# Shaping an antibody Fv against an acyl carrier protein

Our target is an acyl carrier protein from Acidobacteriota: METCVADDLTQDVIAVIAREQRLPADSISPDATFEELKIDSLDGVNIVFALEEKYNLTIPDEVAREMKSVRQVVDALRKQLSTPSPSPSPASA

Our starting Fv, with heavy (HC) and light (LC) chains each numbered sequentially: VH: EVKLLESGGGLVQPGGSLKLSCAASGFTISNNHMNWVRQAPGKGLEWIGEIRPGSGSINYTPSLKDKFIISRDNAKNTLYLQMIKVRSEDTALYYCVRENHEIQSIDSWGQGTLVTVSA VL: QAVVTQESALTTSPGETVTLTCRSSTGEDLGRVVVNWVQEKPDHLFTGLIGGTSNRIPGVPARFSGSLIGDKAALTITGAQTEDEAIYFCALFYHKSIVFGGGTKLTVL

Folding the sequences together gives this model.
């Protein structure tokens, strides 16, 4: 899987959140919190699901639970994409 | 090539129920926000609610949440609207509307199915 | 719930440029709201025109454009044609809802 440059990954995450939450992408700060964006826990599940599909990976529930901001999502994804995981990904199933 | 075809409308008595269907072709409904919108005679458009891609989260216009049930059958690529204890104000054309996530647009509309609640 | 306000009626002539507007009564900054424009023709035939505030939906004539002007969203028809006589709705995308404006009846004489 090709690893995005940090700024590119941030823009990709913003685009996913924008599409899922009906927001203009340019209205989303890279430091915005989910609370500021009015993203509740169910919305968070939908965002995680969209990210898993986009990057063909599985985000552990404990990682997803700690995602409360755009930056936290980007940071978590950067780790997942930069450190190959032996976990059973949906693509291998 | 995208098509949305609503069906299941008709005459219904007050207090009755009705289930509308929207058969979709040319795209996968579970990959899109799918919406129901209605237009009463001589009136504007009213958004009823949506079912979201993936997990299928459902949202309604707050004043309408106890009147309708949105669901979908992904195997049949079909969206549903269950109407509960209908009243005369529910007389309207009911539209199935695709929300294209790529361009954030309500780009595809069915021709609507008419529900008439006889008072 | 937001009330979305549009002109009730506008009249233009073939070849003229006309601008329809849309704004929210709740003070939502429209730079933070996705706006759509939809056309209704007889008999209750709805066609999407603009999504993402300014993106023309494929197949829509180039004379239609969407923008933000001040505190309003705008649909501009550059060089209006007789077939553009229709009712135009804006739709504001909120987090968990879509709210339609009341519609603008455009007459082309």
């Amino acid at each position: 899987m090709e690893t995005c440059v940090a700024d590119d990954l941030t823009q990709d995450v913003i685009a996913v959140i924008a599409r899922e939450q009906r927001l203009p992408a340019d209205s989303i700060s890279p430091d915005a919190t989910f609370e500021e964006l009015k993203i509740d826990s169910l919305d968070g599940v939908n965002i995680v699901f969209a990210l898993e599909e986009k990057y063909n990976l599985t985000i552990p529930d404990e990682v997803a639970r700690e995602m409360k901001s755009v930056r936290q999502v980007v940071d978590a994804l950067r780790k997942q994409l930069s450190t190959p995981s032996p976990s059973p990904s949906p693509a291998s199933a | 090539e995208v098509k949305l075809l609503e069906s299941g409308g008709g005459l219904v008595q007050p207090g009755g129920s009705l289930k509308l269907s929207c058969a979709a072709s040319g795209f996968t409904i579970s990959n899109n926000h799918m919406n129901w919108v209605r237009q009463a005679p001589g009136k504007g458009l009213e958004w009823i609610g949506e079912i979201r891609p993936g997990s299928g989260s459902i949202n309604y216009t707050p004043s309408l949440k106890d009147k309708f049930i949105i669901s979908r059958d992904n195997a049949k690529n079909t969206l549903y609207l269950q109407m509960i204890k209908v009243r005369s104000e529910d007389t309207a054309l009911y539209y199935c509307v695709r929300e294209n996530h790529e361009i954030q647009s309500i780009d595809s509309w069915g021709q609507g199915t008419l529900v008439t609640v006889s008072a | 719930q937001a009330v979305v306000t549009q002109e009730s009626a506008l009249t233009t002539s073939p070849g003229e440029t006309v601008t329809l507007t849309c704004r929210s009564s709740t003070g939502e900054d429209l730079g933070r709201v996705v706006v759509n424009w939809v056309q209704e023709k007889p008999d209750h035939l709805f066609t999407g025109l603009i999504g993402g505030t300014s993106n023309r939906i494929p197949g829509v004539p180039a004379r239609f454009s969407g923008s933000l002007i001040g505190d309003k969203a705008a649909l501009t028809i550059t060089g209006a044609q007789t077939e553009d006589e229709a009712i135009y709705f804006c739709a504001l995308f909120y987090h968990k809802s879509i709210v339609f404006g009341g519609g603008t009846k455009l007459t082309v004489l």

All structures and outcomes here are computed, not measured, so real binding may differ.

## 1. HC S55L and LC H95P

The predicted outcome of HC S55L with LC H95P is improved engagement of the target. LC H95 hydrogen-bonds to target Q21 and D43; the proline instead bonds to target R22 through its backbone. HC 55 gives up its hydrogen bond to target N46 and only grazes V45 and N46. These contacts don't readily explain the gain, but this design becomes our running best.

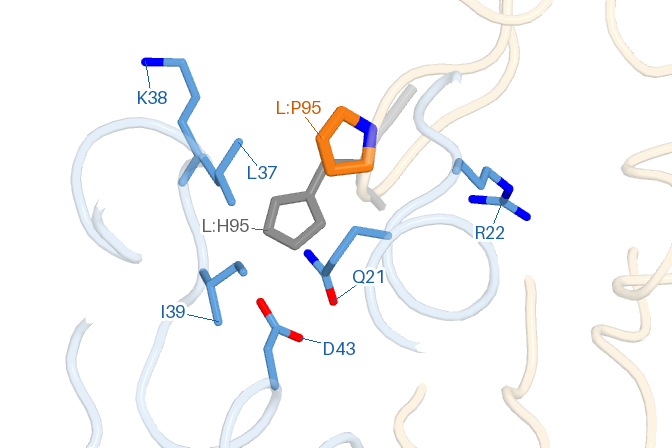
LC H95P near target Q21, R22 and D43, with the old side chain gray, the new one orange and target residues blue. In every panel, a dashed line is a polar contact in that particular model; a bond that most other predictions lack is treated as absent in the text.

## 2. HC E99W and LC I98Y

Put in HC E99W and LC I98Y, and we expect a far poorer binder than the running best. Both original residues lie against target R22, with HC E99 forming a salt bridge. The variant cannot be placed reliably; plausibly, the rings crowd an arginine that has also lost a countercharge.

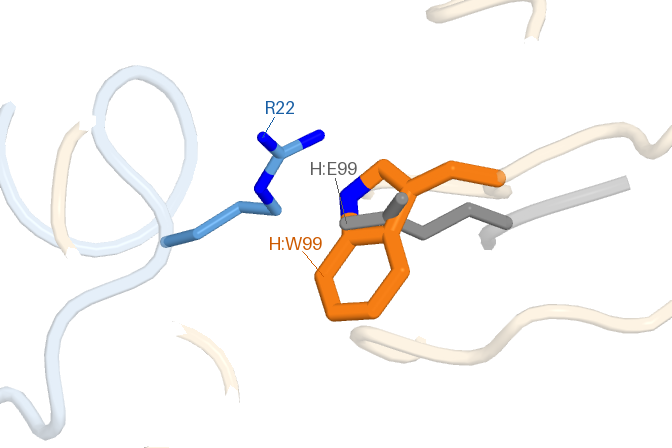
HC E99W with target R22.

## 3. HC N35R and LC I98W

HC N35R and LC I98W are predicted to make the Fv bind far worse. In the running best, HC N35 hydrogen-bonds to target R22 while LC I98 rests against it. No dependable pose emerges, so we can only infer that extra bulk and positive charge suit this site badly.

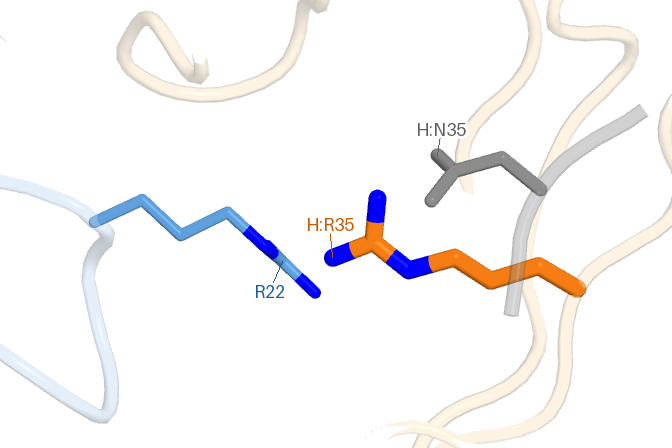
HC N35R with target R22.

## 4. HC R52F and LC Y94D

After HC R52F and LC Y94D, modelled binding deteriorates sharply. HC 52 trades a hydrogen bond to the target's E20 backbone for packing against N46, and LC R32 loses its bond to the target's S27 backbone. LC 94 gains a backbone bond to target R22, and a positive charge near that arginine disappears, but apparently neither compensates.

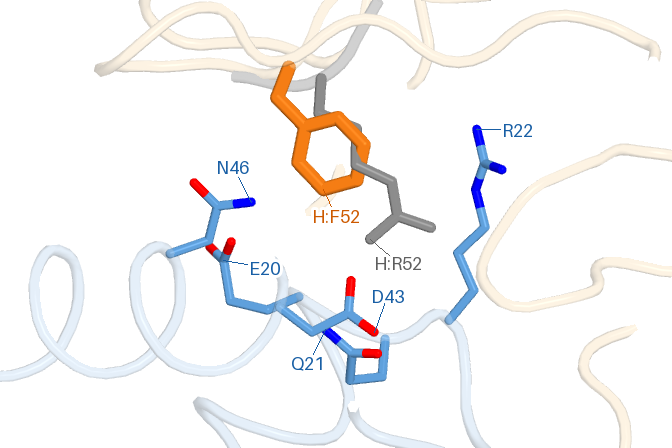
HC R52F with target E20, R22 and N46.

## 5. HC E99D and LC F93Y

Relative to the running best, HC E99D with LC F93Y is predicted to strongly disfavor complex formation. The shorter acid keeps its salt bridge to target R22 but stops packing against it. Tyrosine contacts R22 as phenylalanine does, and LC R32 loses its bond to target S27. Charge alone may be insufficient, or the added hydroxyl may fit poorly.

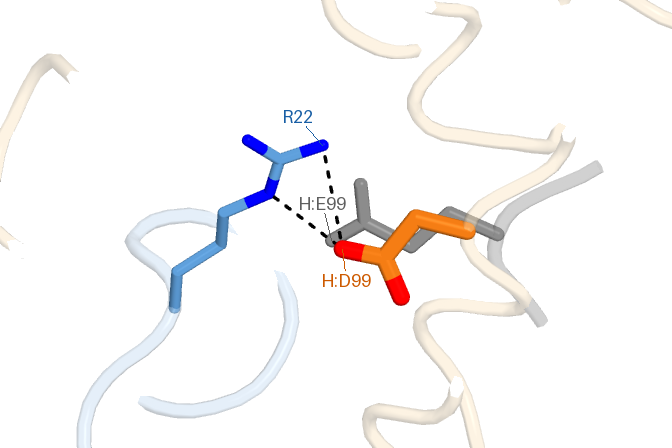
HC E99D with target R22.

## 6. HC S57T and HC E99K

For HC S57T with HC E99K, the computed outcome is a large loss of engagement. HC S57 hydrogen-bonds to target N46, and threonine retains a hydroxyl, whereas lysine reverses the charge facing target R22. Repulsion is the natural suspect, though we have no trustworthy pose to inspect.

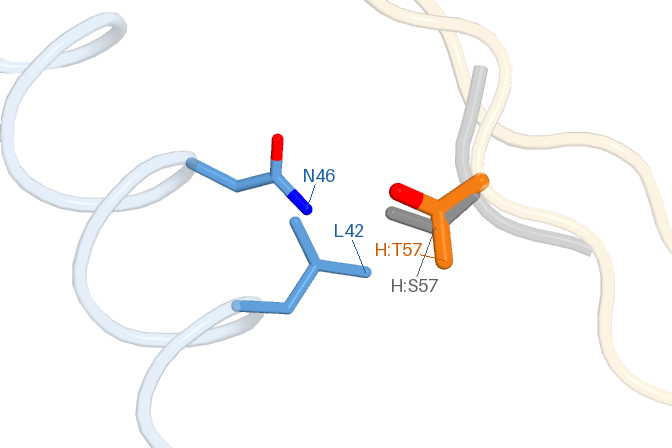
HC S57T, laid onto the earlier design's pose, with target L42 and N46.

## 7. HC N35E, HC R52N and LC F93Y

With HC N35E, HC R52N and LC F93Y, we expect a much poorer binder. HC 35 turns its hydrogen bond to target R22 into a salt bridge, but HC E99 loses its own, suggesting that the acids compete. HC 52 also releases the target's E20 backbone, and LC R32 loses its bond to target S27.

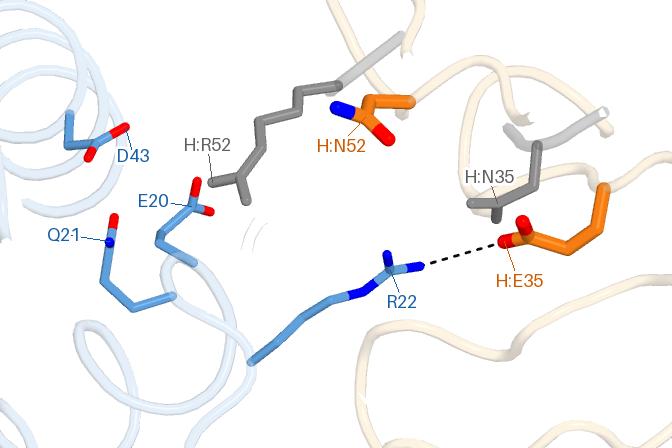
HC R52N and HC N35E with target E20, Q21, R22 and D43.

## 8. HC G54E and LC R32H

HC G54E and LC R32H make little difference to predicted binding. Glutamate packs against target F49, which glycine only brushes, but brings negative charge near target E53. LC 32 swaps its hydrogen bond to target S27 for packing, and LC Y94 gains a backbone bond to target R22. These effects may cancel, and we keep design 1.

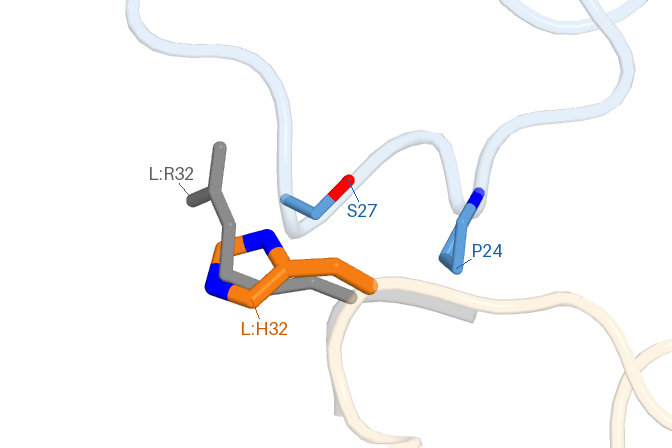
LC R32H with target P24 and S27.

## 9. LC Y94N and LC K96Q

After LC Y94N and LC K96Q, computed binding deteriorates. LC K96 forms salt bridges with target D40 and D43, where glutamine offers only neutral hydrogen bonds. LC 94 stays marginal, and LC R32 loses its bond to target S27. The acidic patch probably prefers a positive partner.

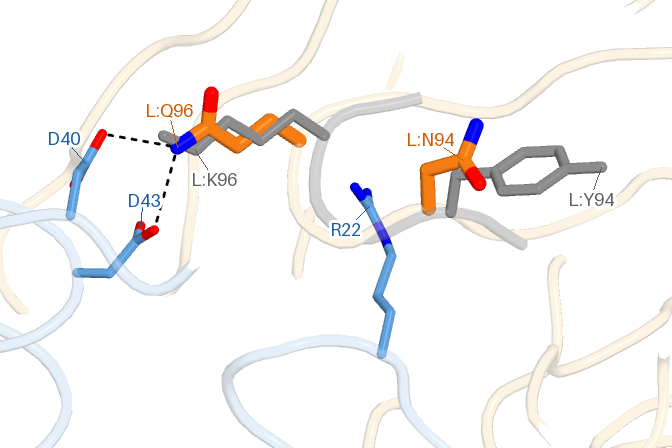
LC K96Q and LC Y94N with target R22, D40 and D43.

## 10. HC L55H and LC V33M

Relative to the running best, HC L55H with LC V33M seems to leave predicted complex formation about the same. Histidine reaches target F49, where leucine only skims V45 and N46, and LC 33 still hardly meets target P24. LC Y94 gains a backbone bond to target R22, but HC N35 and LC R32 lose their hydrogen bonds to the target. We keep neither replacement.

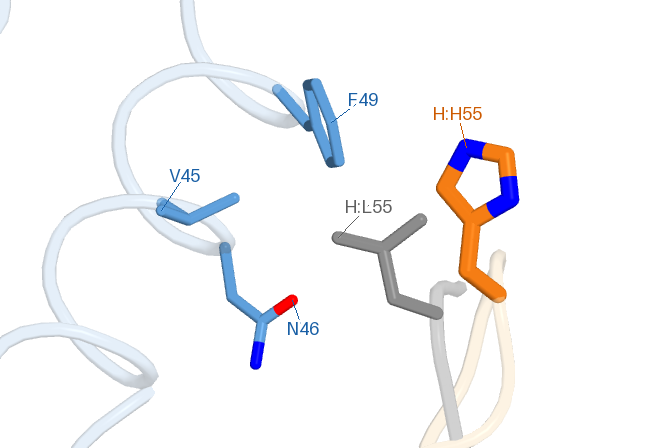
HC L55H with target V45, N46 and F49.

## 11. HC S30R and HC S57T

The modelled outcome of HC S30R with HC S57T is better engagement. HC 30, previously without a lasting contact, now has the length and charge for a salt bridge to target E53. Threonine keeps the hydrogen bond to target N46 and, with its extra methyl, packs against L42. LC Y94 also gains a backbone bond to target R22. Either replacement could contribute, and both join the running best.

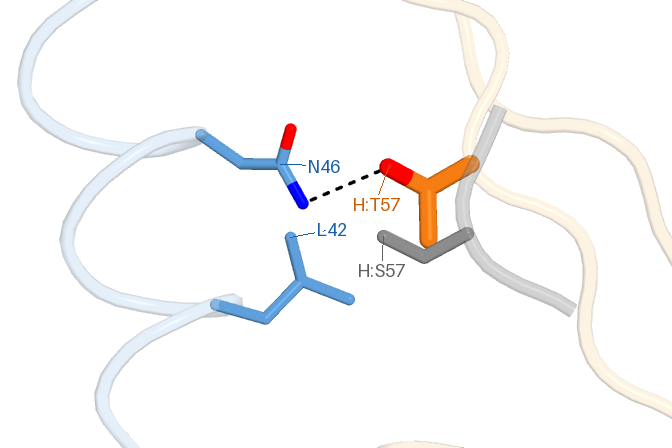
HC S57T with target L42 and N46.

## 12. HC H33F and HC P53D

Add HC H33F and HC P53D, and we expect a better binder than the running best. HC 33 exchanges its hydrogen bond to target R22 for packing against R19 and E20. HC 53, previously unengaged, forms a salt bridge with target R19, although it sits near the like charge of E20. Engaging this helix seems to outweigh the costs, including HC N35's lost bond to target R22. We carry both forward.

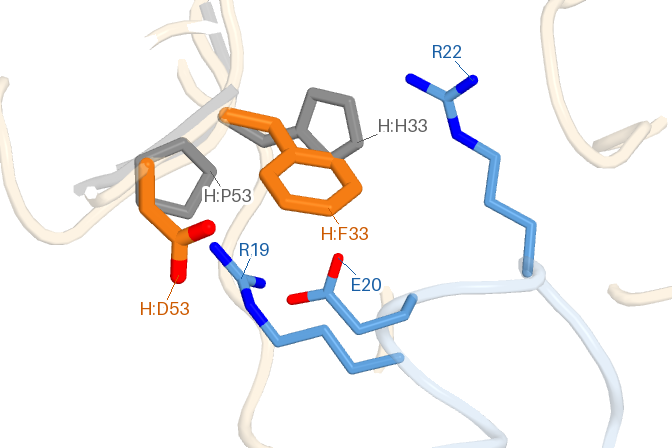
HC H33F and HC P53D with target R19, E20 and R22.

## 13. LC V33I and LC F93L

LC V33I and LC F93L are predicted to make the Fv bind much as before. LC 33 still only grazes target P24, and leucine takes over the packing against target R22, suggesting that LC 93 needs no ring. HC F33 shifts contact from target R19 to R22. We stay with design 12.

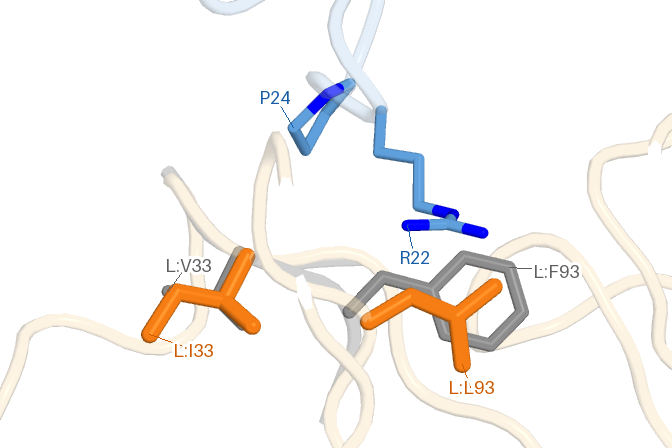
LC F93L and LC V33I with target R22 and P24.

## 14. HC H101L, LC R32L and LC F93L

After HC H101L, LC R32L and LC F93L, predicted binding improves. Each position keeps its target neighbors: HC 101 lies against R19, LC 93 against R22, and LC 32 skims L23, P24 and S27. HC F33 and HC E99 gain packing against target R22, while target R19 loses its HC F33 contact and HC D53 salt bridge. A snugger fit around R22 may help, though the contacts don't settle it. All three replacements enter the running best.

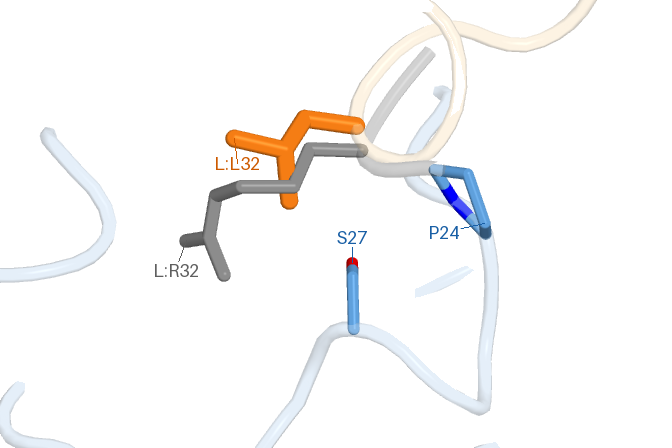
LC R32L with target P24 and S27.

## 15. HC L55V and LC I98T

Against the running best, HC L55V with LC I98T is computed to strongly disfavor the complex. By now HC L55 rests against target F49, whereas the shorter valine only brushes V45 and N46. Threonine largely loses isoleucine's contact with target R22, and HC R30's salt bridge to target E53 goes too. Both smaller side chains may leave gaps.

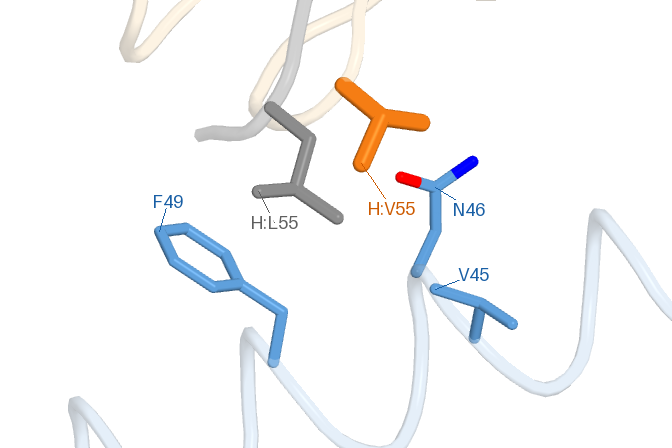
HC L55V with target V45, N46 and F49.

## 16. HC R30Y, HC G54E and HC L55A

The predicted outcome of HC R30Y, HC G54E and HC L55A is a large loss of engagement. Tyrosine keeps neither arginine's packing against target F49 nor its salt bridge to E53, and the new glutamate approaches that same acid. Alanine still contacts target F49, but HC T57 loses its bond to target N46. Charge mismatch plausibly contributes.

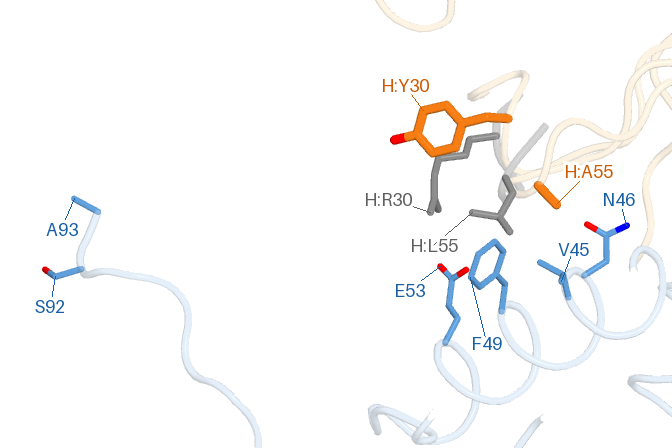
HC L55A and HC R30Y with target V45, N46, F49 and E53.

## 17. HC E50D and HC R52H

With HC E50D and HC R52H, we expect a binder on par with the running best. Aspartate preserves the salt bridge to target R22. Histidine loses the bond to the target's E20 backbone but removes a like charge near R22. HC N35 regains its bond to target R22, and LC P95 meets target Q21. The trade looks even, and we keep neither replacement.

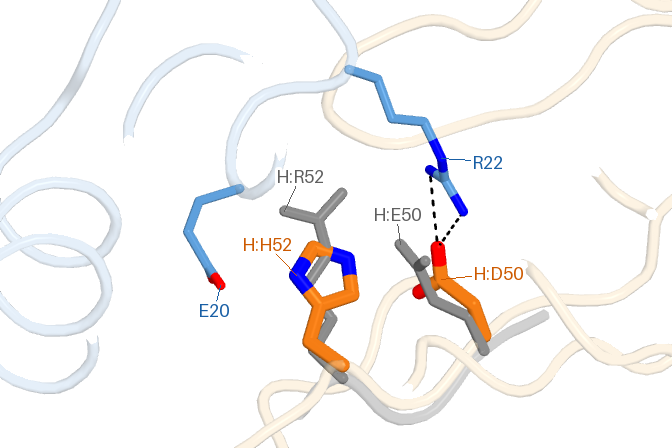
HC R52H and HC E50D with target E20 and R22.

## What this target wants

Design 14 is our overall best, predicted to bind far better than the start. It carries HC S30R, H33F, P53D, S55L, S57T and H101L, with LC R32L, F93L and H95P.

Its sequence: VH: EVKLLESGGGLVQPGGSLKLSCAASGFTIRNNFMNWVRQAPGKGLEWIGEIRDGLGTINYTPSLKDKFIISRDNAKNTLYLQMIKVRSEDTALYYCVRENLEIQSIDSWGQGTLVTVSA VL: QAVVTQESALTTSPGETVTLTCRSSTGEDLGLVVVNWVQEKPDHLFTGLIGGTSNRIPGVPARFSGSLIGDKAALTITGAQTEDEAIYFCALLYPKSIVFGGGTKLTVL

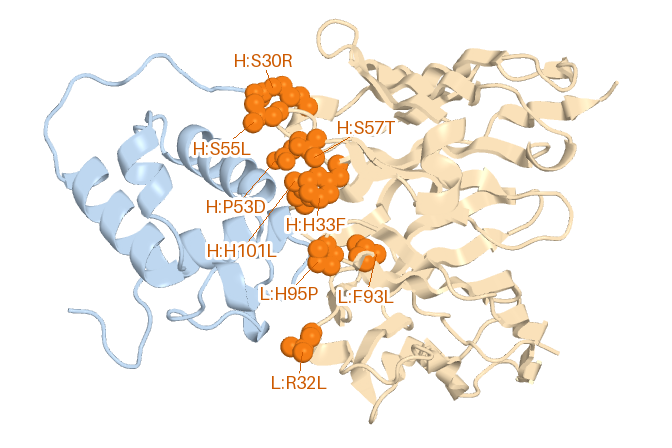
The final complex, with the target pale blue, the binder pale orange and side chains that differ from the start as orange spheres.

Because replacements always come in groups, our lessons about single positions are inferences. Above all, the predictions favor a fitted pocket for target R22: acids at HC 50 and HC 99, nonpolar walls from HC F33, LC V34, LC L93 and LC I98, and a backbone hydrogen bond from LC Y94. HC 50 tolerates aspartate, at least alongside HC R52H, while HC 99 appears to need glutamate.

Around that pocket, they favor complementary charges: HC R30 for target E53, LC K96 for target D40 and D43, and HC E102 for target R19, which HC L101 also packs against. They also favor leucine or histidine at HC 55 to reach target F49, and a small hydroxyl side chain at HC 57 for target N46. HC R52 and HC Q104 supply hydrogen bonds to the target's backbone.

The predictions argue against charging HC 35, putting tyrosine at LC 93, replacing LC I98 with a large ring or threonine, shrinking HC L55, or removing the positive charges that face the target's acids.